Teaching an antibody to read a mixed surface on an Amycolatopsis protein

The target is a DUF1508 domain-containing protein from the bacterium Amycolatopsis, and the binder is an antibody Fv with a heavy chain (H:) and a light chain (L:). The site poses a mixed chemical problem. Acidic and basic side chains sit close to small hydroxyl residues and to shallow greasy patches, so a binder must match charge, polarity and size within a small area. Everything said here about binding, structures and outcomes alike, was computed and not measured.

Target sequence: MARTPRFQLVDSANGTRWRLLGGNNLSLGGSAGTFRDATECAGAILRLRATVAGLTAEFSHTSGGSWRWLLYADAELVAVAGRGYGRKVEARQGLDRFRAAVPVAGLPGEERIADWRTKYRMDTRPGSR
Starting design: VH: EVQLVESGGGLVQPGGSLRLSCAASGFTISSVEMSWVRQAPGKGLEWVSVIRSDGRTNYADSVKGRFTISRHNSKNTLYLQMNSLRAEDTAVYYCARNRRGSLVWGQGTTVTVSS VL: DIVMTQSPSFLSASVGDRVTITCRASQGNSYNIAWYQQKPGKAPKLLIYALETLASGVPSRFSGSGSGTEFTLTISSLQPEDFATYYCQQLHPGSRITFGQGTKLEIK

Computed backbone of the complex, before any changes:
Amino acid sequence: MARTPRFQLVDSANGTRWRLLGGNNLSLGGSAGTFRDATECAGAILRLRATVAGLTAEFSHTSGGSWRWLLYADAELVAVAGRGYGRKVEARQGLDRFRAAVPVAGLPGEERIADWRTKYRMDTRPGSR
Amino acid sequence: EVQLVESGGGLVQPGGSLRLSCAASGFTISSVEMSWVRQAPGKGLEWVSVIRSDGRTNYADSVKGRFTISRHNSKNTLYLQMNSLRAEDTAVYYCARNRRGSLVWGQGTTVTVSS
Amino acid sequence: DIVMTQSPSFLSASVGDRVTITCRASQGNSYNIAWYQQKPGKAPKLLIYALETLASGVPSRFSGSGSGTEFTLTISSLQPEDFATYYCQQLHPGSRITFGQGTKLEIK
């Protein structure tokens, strides 16, 4: 039985980033940059959820000879494919899976909360003004 | 084909003013972010200013209050008004289109600030 | 702001050599990295954007990689036309841009 897609925070000395894992635990995609902390990163996930359908897609041929999808909010690169693909059509298919997973994916920490609560509560918005 | 052509550089005394122009073709300047980047003789690249597609601007600390970035959308032209010029402003000034977090550059125009 | 520290500042190499240029960022970045080539008297030319993506028309001997705070530009087999100065660039929030100080690559 395939697992539900989920977001995972990845902490390092350089900050926090997110990745989206598919049902088979392979990365569908991740954040293009890093965030100061987990709170800011979780806020970015929520904004991605609200906007993913409207982000502009680019398919780029990497310097290593593979294809990656890129997602932009205006000029800002927001998300990048979790891996390179051999062909452009495969990168497009990977993006379709990523976009489909974003609205239904578990938020960070939701899978650790007892099942009697069905809502993930994140009061961690980046400066919205 | 994207082209950026700068003009308006020249020799000016300290405390003087110049206005640089950058004529854009092959794209609409109001639809993307546009930047000015400069390079002093024998030195590296220094970002100067940006105007975003929504018209908001930002400046390097070294020029803030003295330089003003602007555009004329119907002429598809970017400007840099430079006031209170100093010797350290001597450089080649490049107009650049910022798309996908990276720059596509014009050929540059030279500004020399010298008494 | 994020400081980009580029090394080496100067590199002498022969045609056919493999060349690596490194940038270190003062704060982490994953994909908002670009690389430029500049020849004397010319404007910079985009080589690599989004960390590892080749710009249109750039030969496949150029590649970009990196993670965290360390990023590299590699030329797999140096050609005569590759002698130039190379700059890394990071895009910061607010559309602020910072550059490395440059690496001059010369023929041995």

Numbering runs sequentially along each chain as shown. In the starting model, H:Arg100 in the third heavy loop formed a salt bridge with target Glu58 and lay against target Tyr72, while H:Glu33 rested on target Ala75. In the light chain, L:Glu52 paired with target Arg68, L:Thr53 hydrogen-bonded to target Ser60, and L:Leu54 covered target Ser63. L:Tyr31 sat on target Ala32 and Val80, and the backbone of L:Gly28 hydrogen-bonded to target Thr34. Each step below changed the running best, which at first was this design.

Step 1. Note: H:G101L + L:L54G was expected to weaken the complex with the target, so the running best stayed. H:Leu101 made no more than the faint contact with target Ala75 that glycine had made. L:Gly54 lost the contact with target Ser63, probably because glycine has no side chain to cover it. L:Tyr49 newly touched target Glu58.

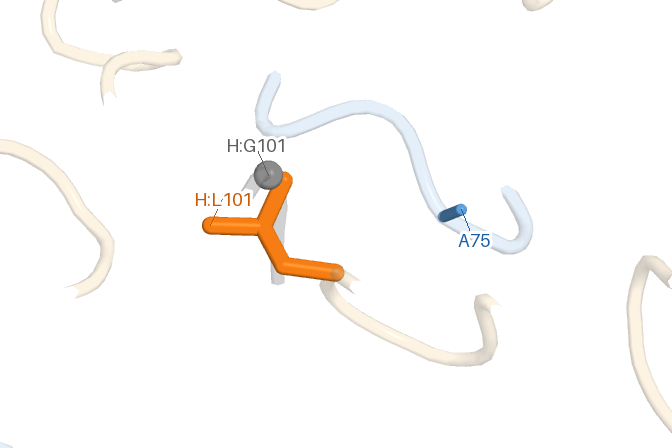
H:G101L beside target Ala75, with the old side chain in gray, the new one in orange and the target's residue in blue. These views use one predicted model apiece and draw its polar contacts as dashes; only those that persist from model to model count as bonds in the text.

Step 2. In the L:S30W + L:Y31V + L:N32F + L:Y49Q variant, the bond with the target was predicted to be much weaker than in the running best, and the changes were dropped. L:Tyr31 had held target Ala32 and Val80; the other three residues had made only light contacts. The model settled on no reliable placement for the variant, so its contacts cannot say which change did the harm.

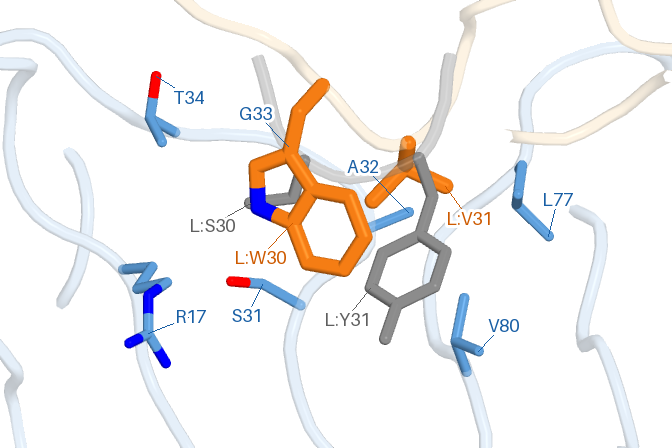
L:S30W and L:Y31V, laid onto the earlier design's pose, near target Ala32, Thr34 and Val80.

Step 3. The H:R100N variant of the binder was predicted to engage the target about as strongly as the running best did, and was not carried forward. Arginine's salt bridge with target Glu58 gave way to a hydrogen bond from asparagine. The contact with target Tyr72 remained, joined by a backbone hydrogen bond. The new polar contacts may have made up for the lost charge pair.

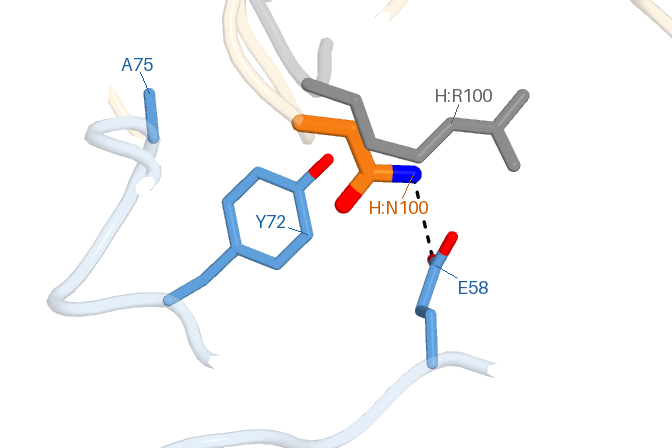
H:R100N beside target Glu58, Tyr72 and Ala75.

Step 4. Note: H:E33F + L:Y31V was expected to weaken the complex with the target, and the running best stayed. H:Phe33 reached target Asp74 and Glu76 as well as Ala75, and L:Val31 kept its backbone bond to target Ala32 while also meeting Leu77. The binder shifted in its modelled position. More contacts did not bring a better prediction, and the contacts alone do not explain why.

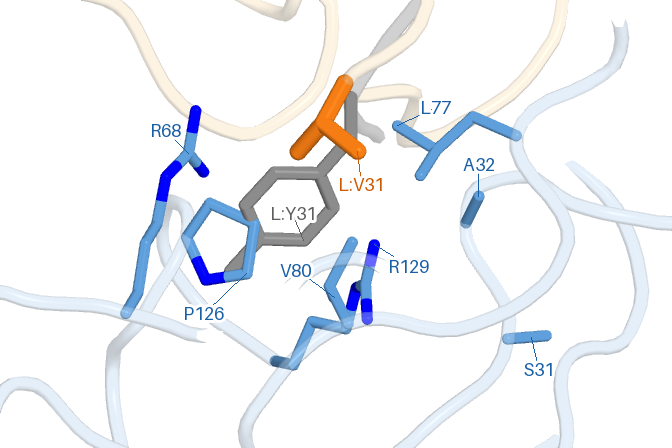
L:Y31V near target Ala32, Leu77 and Val80.

Step 5. In the L:Y31G + L:T53I + L:L54Y variant, the bond with the target was predicted to be much weaker than in the running best, so none of the three was kept. The original residues had covered target Ala32 and Val80, hydrogen-bonded to Ser60, and covered Ser63. No trustworthy pose emerged for the variant. One likely factor is that isoleucine cannot replace the hydrogen bond of threonine's hydroxyl.

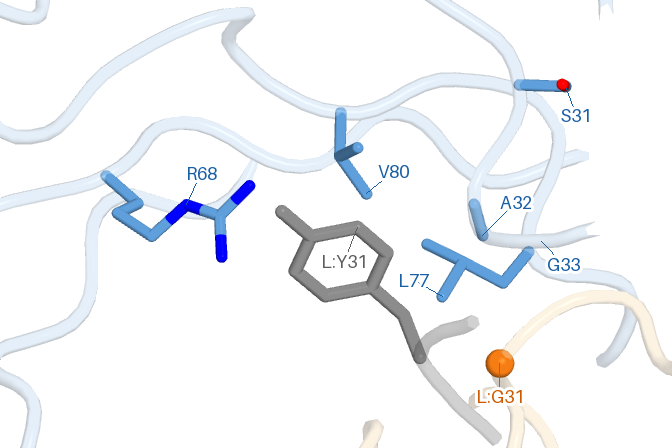
L:Y31G near target Ala32, Leu77 and Val80.

Step 6. The L:S30H + L:N32M variant of the binder was predicted to engage the target less strongly than the running best did, and was set aside. L:His30 kept only a slight touch on target Ala32, where serine had brushed several residues. L:Met32 gained firm contact with target Glu76 and Leu77, and L:Tyr49 met Glu58. These gains do not account for the poorer prediction.

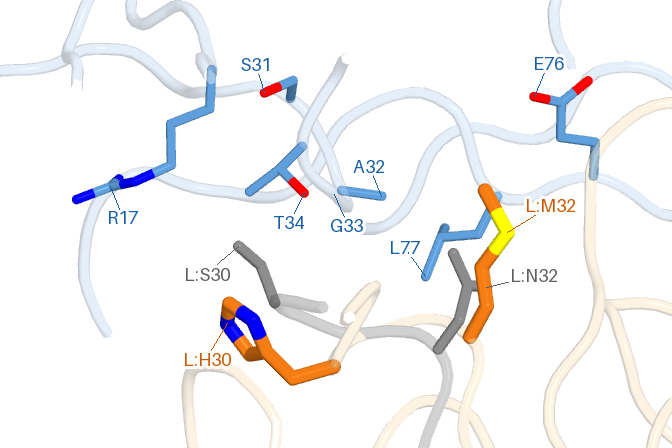
L:S30H and L:N32M near target Ala32, Glu76 and Leu77.

Step 7. Note: H:G101Y + L:T53L was expected to weaken the complex with the target severely, and the running best stayed. H:Gly101 had only grazed target Ala75, but L:Thr53 had hydrogen-bonded to target Ser60, which leucine's side chain cannot do. With no dependable pose for the variant, the blame cannot be divided between the two changes.

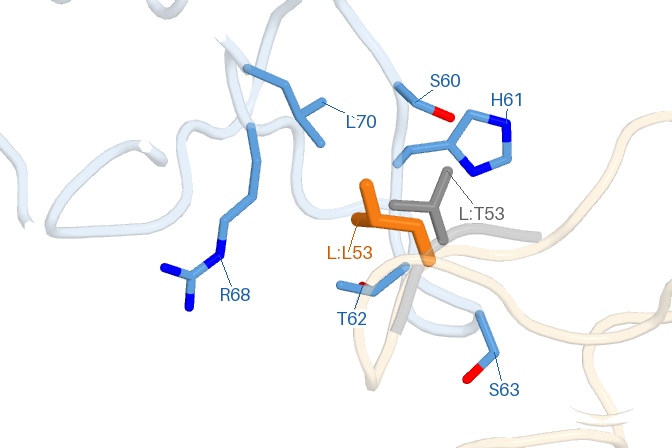
L:T53L near target Ser60, Thr62 and Leu70.

Step 8. In the L:S30G + L:Y31K variant, the bond with the target was predicted to be weaker than in the running best, and neither change was kept. L:Lys31 held the backbone bond to target Ala32 and contact with Val80, but it placed a positive charge near target Arg68, a likely source of repulsion. The backbone bond from L:Gly28 to target Thr34 also disappeared.

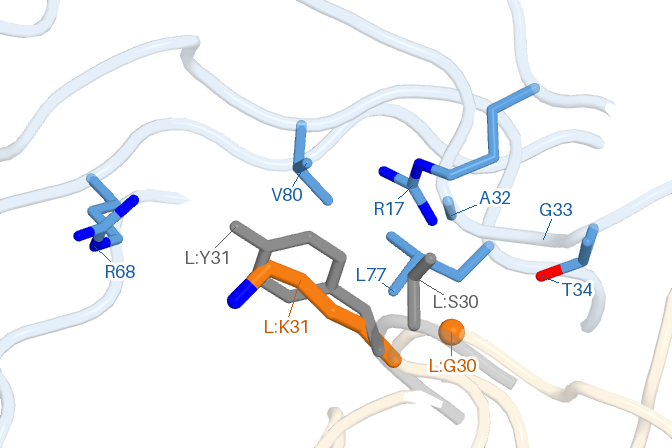
L:S30G and L:Y31K near target Ala32, Thr34 and Arg68.

Step 9. The H:N98L variant of the binder was predicted to engage the target more strongly than the running best did, and it became the new running best. H:Asn98 had made no lasting contact; H:Leu98 rested on target Ala75, a good match of greasy surfaces. L:Tyr31 and L:Asn32 also gained contacts with target Leu77. Since this change stood alone, the predicted gain belongs to it.

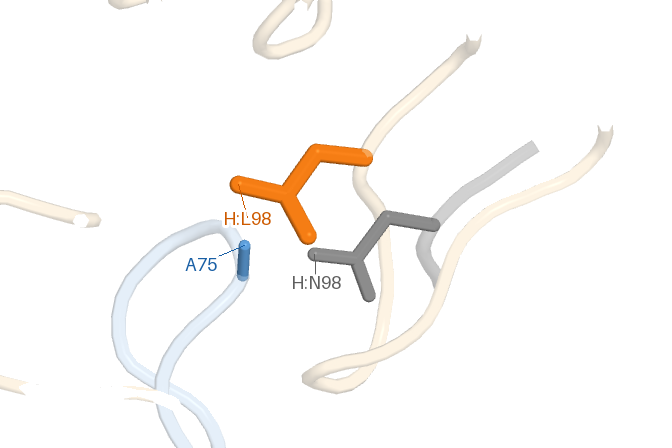
H:N98L beside target Ala75.

Step 10. Note: L:E52D + L:L91Y was expected to strengthen the complex with the target, and both changes were carried forward. The shorter acid L:Asp52 kept the salt bridge with target Arg68 and the contact with Thr62, and added backbone hydrogen bonds with Ser63. L:Tyr91 still covered target Ala75 and Glu76, as leucine had. Keeping the negative charge opposite arginine probably mattered, but the two changes were not tested apart.

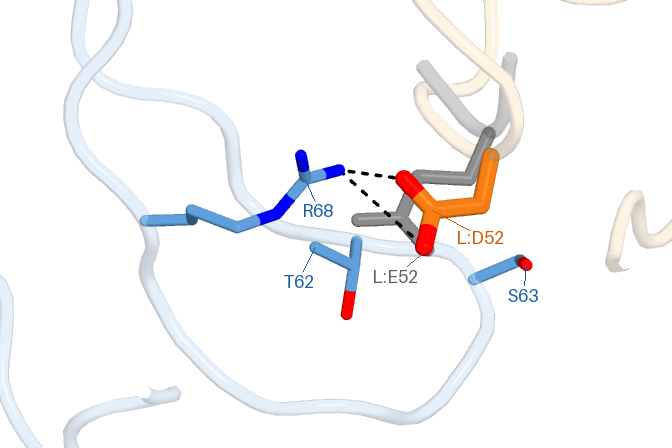
L:E52D near target Thr62, Ser63 and Arg68.

Step 11. In the H:G101A + L:S30G + L:I33L variant, the bond with the target was predicted to be stronger than in the running best, which it replaced. H:Ala101 kept the backbone bond with target Ala75, and L:Leu33, like isoleucine, made no steady contact. Beside L:Gly30, L:Gly28 gained a backbone bond to target Asn14, and the side chain of L:Asn29 bonded to the backbone of Thr34. H:Ser53 lost its bond to Asp74. The credit cannot be assigned to any one change.

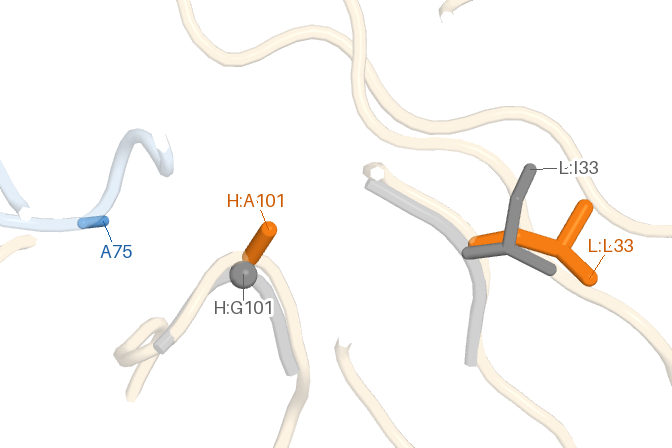
H:G101A and L:I33L, with target Ala75.

Step 12. The H:E33P + H:L98F + L:Y49D + L:A50R variant of the binder was predicted to engage the target far less strongly than the running best did, and was rejected. H:Pro33 and H:Phe98 still met target Ala75, and L:Arg50 even gained a salt bridge with Glu58. L:Asp49 lost tyrosine's light contacts, perhaps because its negative charge suited neighboring Glu58 poorly. That seems too little to explain so large a drop.

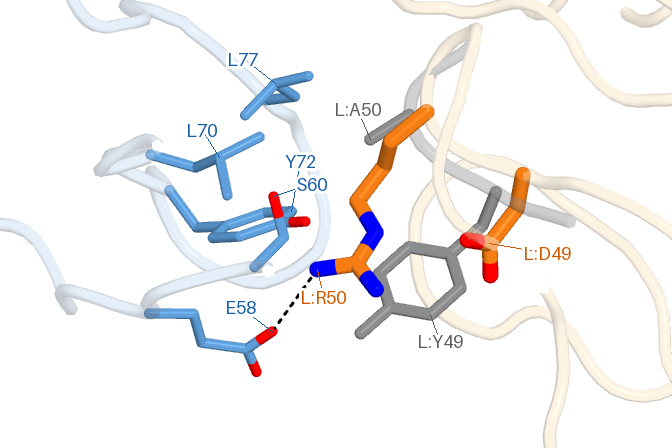
L:Y49D and L:A50R near target Glu58, Leu70 and Tyr72.

Step 13. Note: H:E33Y + L:D52T + L:T53H + L:Y91G was expected to weaken the complex with the target greatly, and the running best stayed. L:Thr52 kept backbone bonds with target Ser63 but, being uncharged, lost the salt bridge with Arg68. L:His53 lost the hydrogen bond to Ser60, and L:Gly91 lost the contact with Ala75 and Glu76. The pose shifted, and new bonds to Asp74 and Glu58 did not rescue the prediction.

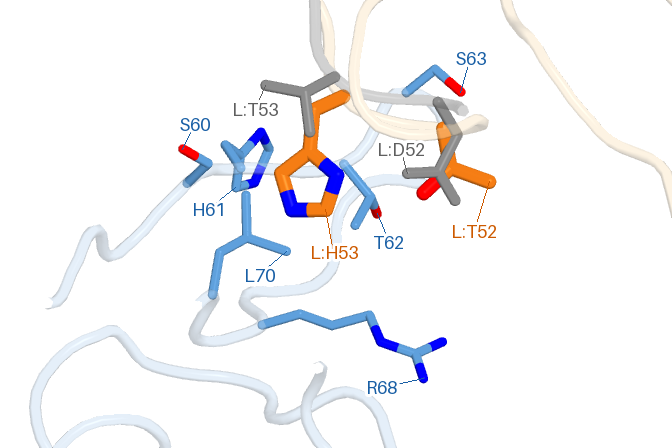
L:D52T and L:T53H near target Ser60, Thr62 and Arg68.

Step 14. In the L:G28P variant, the bond with the target was predicted to be weaker than in the running best, so glycine stayed. L:Pro28 touched target Asn14 and Thr34 but lost the backbone hydrogen bonds to both, as might be expected of a residue whose backbone is poorer at such bonding. The bond from L:Asn29 to Thr34 went too. L:Tyr49 gained a hydrogen bond to Glu58, without overall benefit.

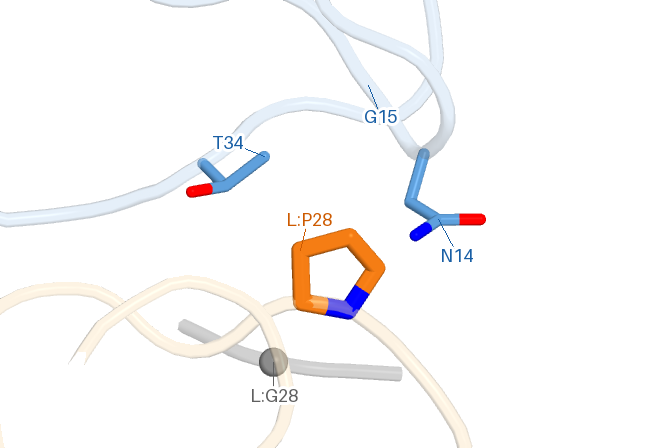
L:G28P near target Asn14, Gly15 and Thr34.

Step 15. The H:R99E + H:A101M + L:Y91F + L:P93S variant of the binder was predicted to engage the target more strongly than the running best did, and all four changes were carried forward. H:Met101 kept the backbone bond with target Ala75, and L:Phe91 stayed on Glu76 but left Ala75. H:Glu99 and L:Ser93 made little or no contact. H:Ser53 regained its bond to Asp74, and L:Tyr49 bonded to Glu58. These polar contacts may have helped, but no single change can be credited.

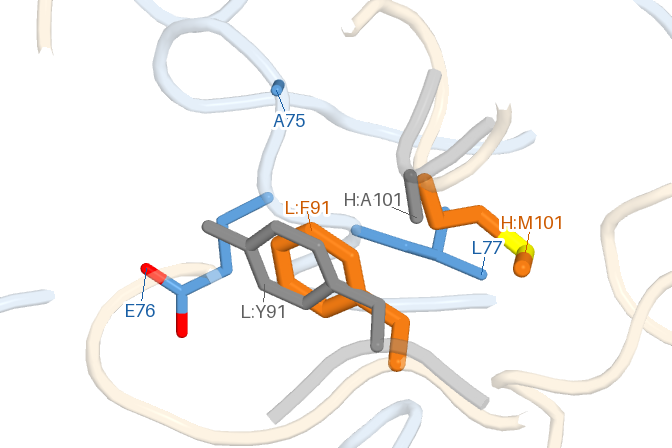
H:A101M and L:Y91F near target Ala75, Glu76 and Leu77.

Step 16. Note: H:S53Y + H:R100Y + L:Y31W was expected to weaken the complex with the target severely, and the running best stayed. The replaced residues had bonded to target Asp74, paired with Glu58, and covered Ala32 and Val80 while bonding to Arg68. Tyrosine at H:100 cannot supply arginine's positive charge, a plausible part of the loss. The variant had no reliable pose to show more.

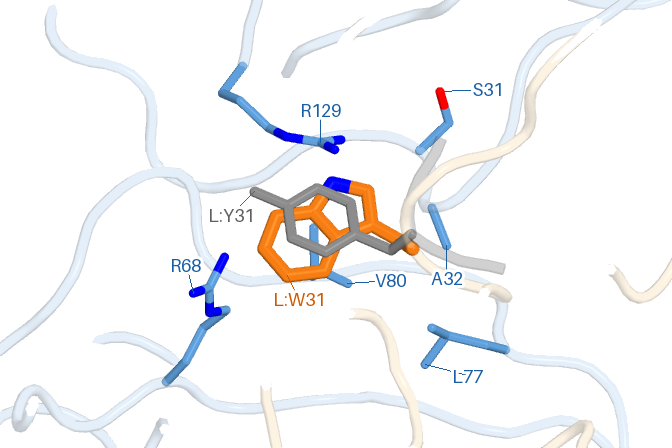
L:Y31W, laid onto the earlier design's pose, near target Ala32, Arg68 and Val80.

The best design overall was therefore the one from step 15, predicted to bind far better than the start.

Final design: VH: EVQLVESGGGLVQPGGSLRLSCAASGFTISSVEMSWVRQAPGKGLEWVSVIRSDGRTNYADSVKGRFTISRHNSKNTLYLQMNSLRAEDTAVYYCARLERMSLVWGQGTTVTVSS VL: DIVMTQSPSFLSASVGDRVTITCRASQGNGYNLAWYQQKPGKAPKLLIYALDTLASGVPSRFSGSGSGTEFTLTISSLQPEDFATYYCQQFHSGSRITFGQGTKLEIK

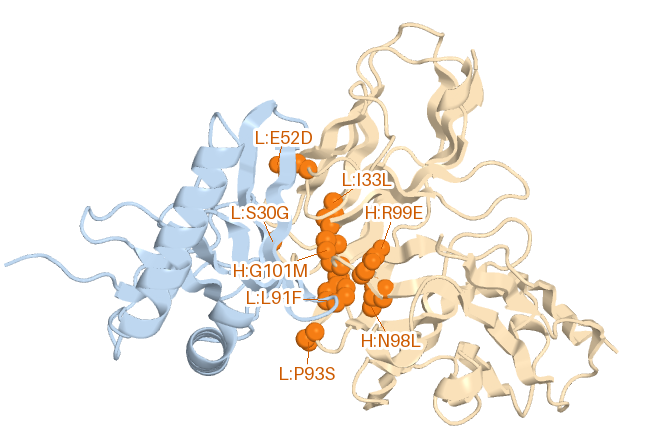
The whole final complex, with the target in pale blue, the binder in pale orange and the side chains that differ from the start as orange spheres.

What do the predictions favor against this target? Most clearly, a greasy side chain at H:98 to cover target Ala75: leucine helped on its own, while phenylalanine appeared only within a failed group. They also favor glycine at L:28, where the backbone bonds to Asn14 and Thr34, since proline alone was harmful.

Other lessons are less certain because changes came together. An acid at L:52 suits target Arg68, and aspartate was part of an improvement. Threonine at L:53 bonds to Ser60, and every group that replaced it fared much worse. Tyrosine at L:31 serves Ala32, Val80 and Arg68; no group replacing it did better, and lysine there brought like charges together. At L:91, tyrosine and then phenylalanine arrived in improved designs, whereas glycine lost the contact. At H:100, arginine pairs with Glu58, yet asparagine did about as well. H:101 works through its backbone, and alanine and methionine both appeared in gains.

The predictions advise against giving up the polar and charged partners of Ser60 and Arg68, or replacing several contact residues at once. They also warn against counting contacts: several variants gained some and still fared worse.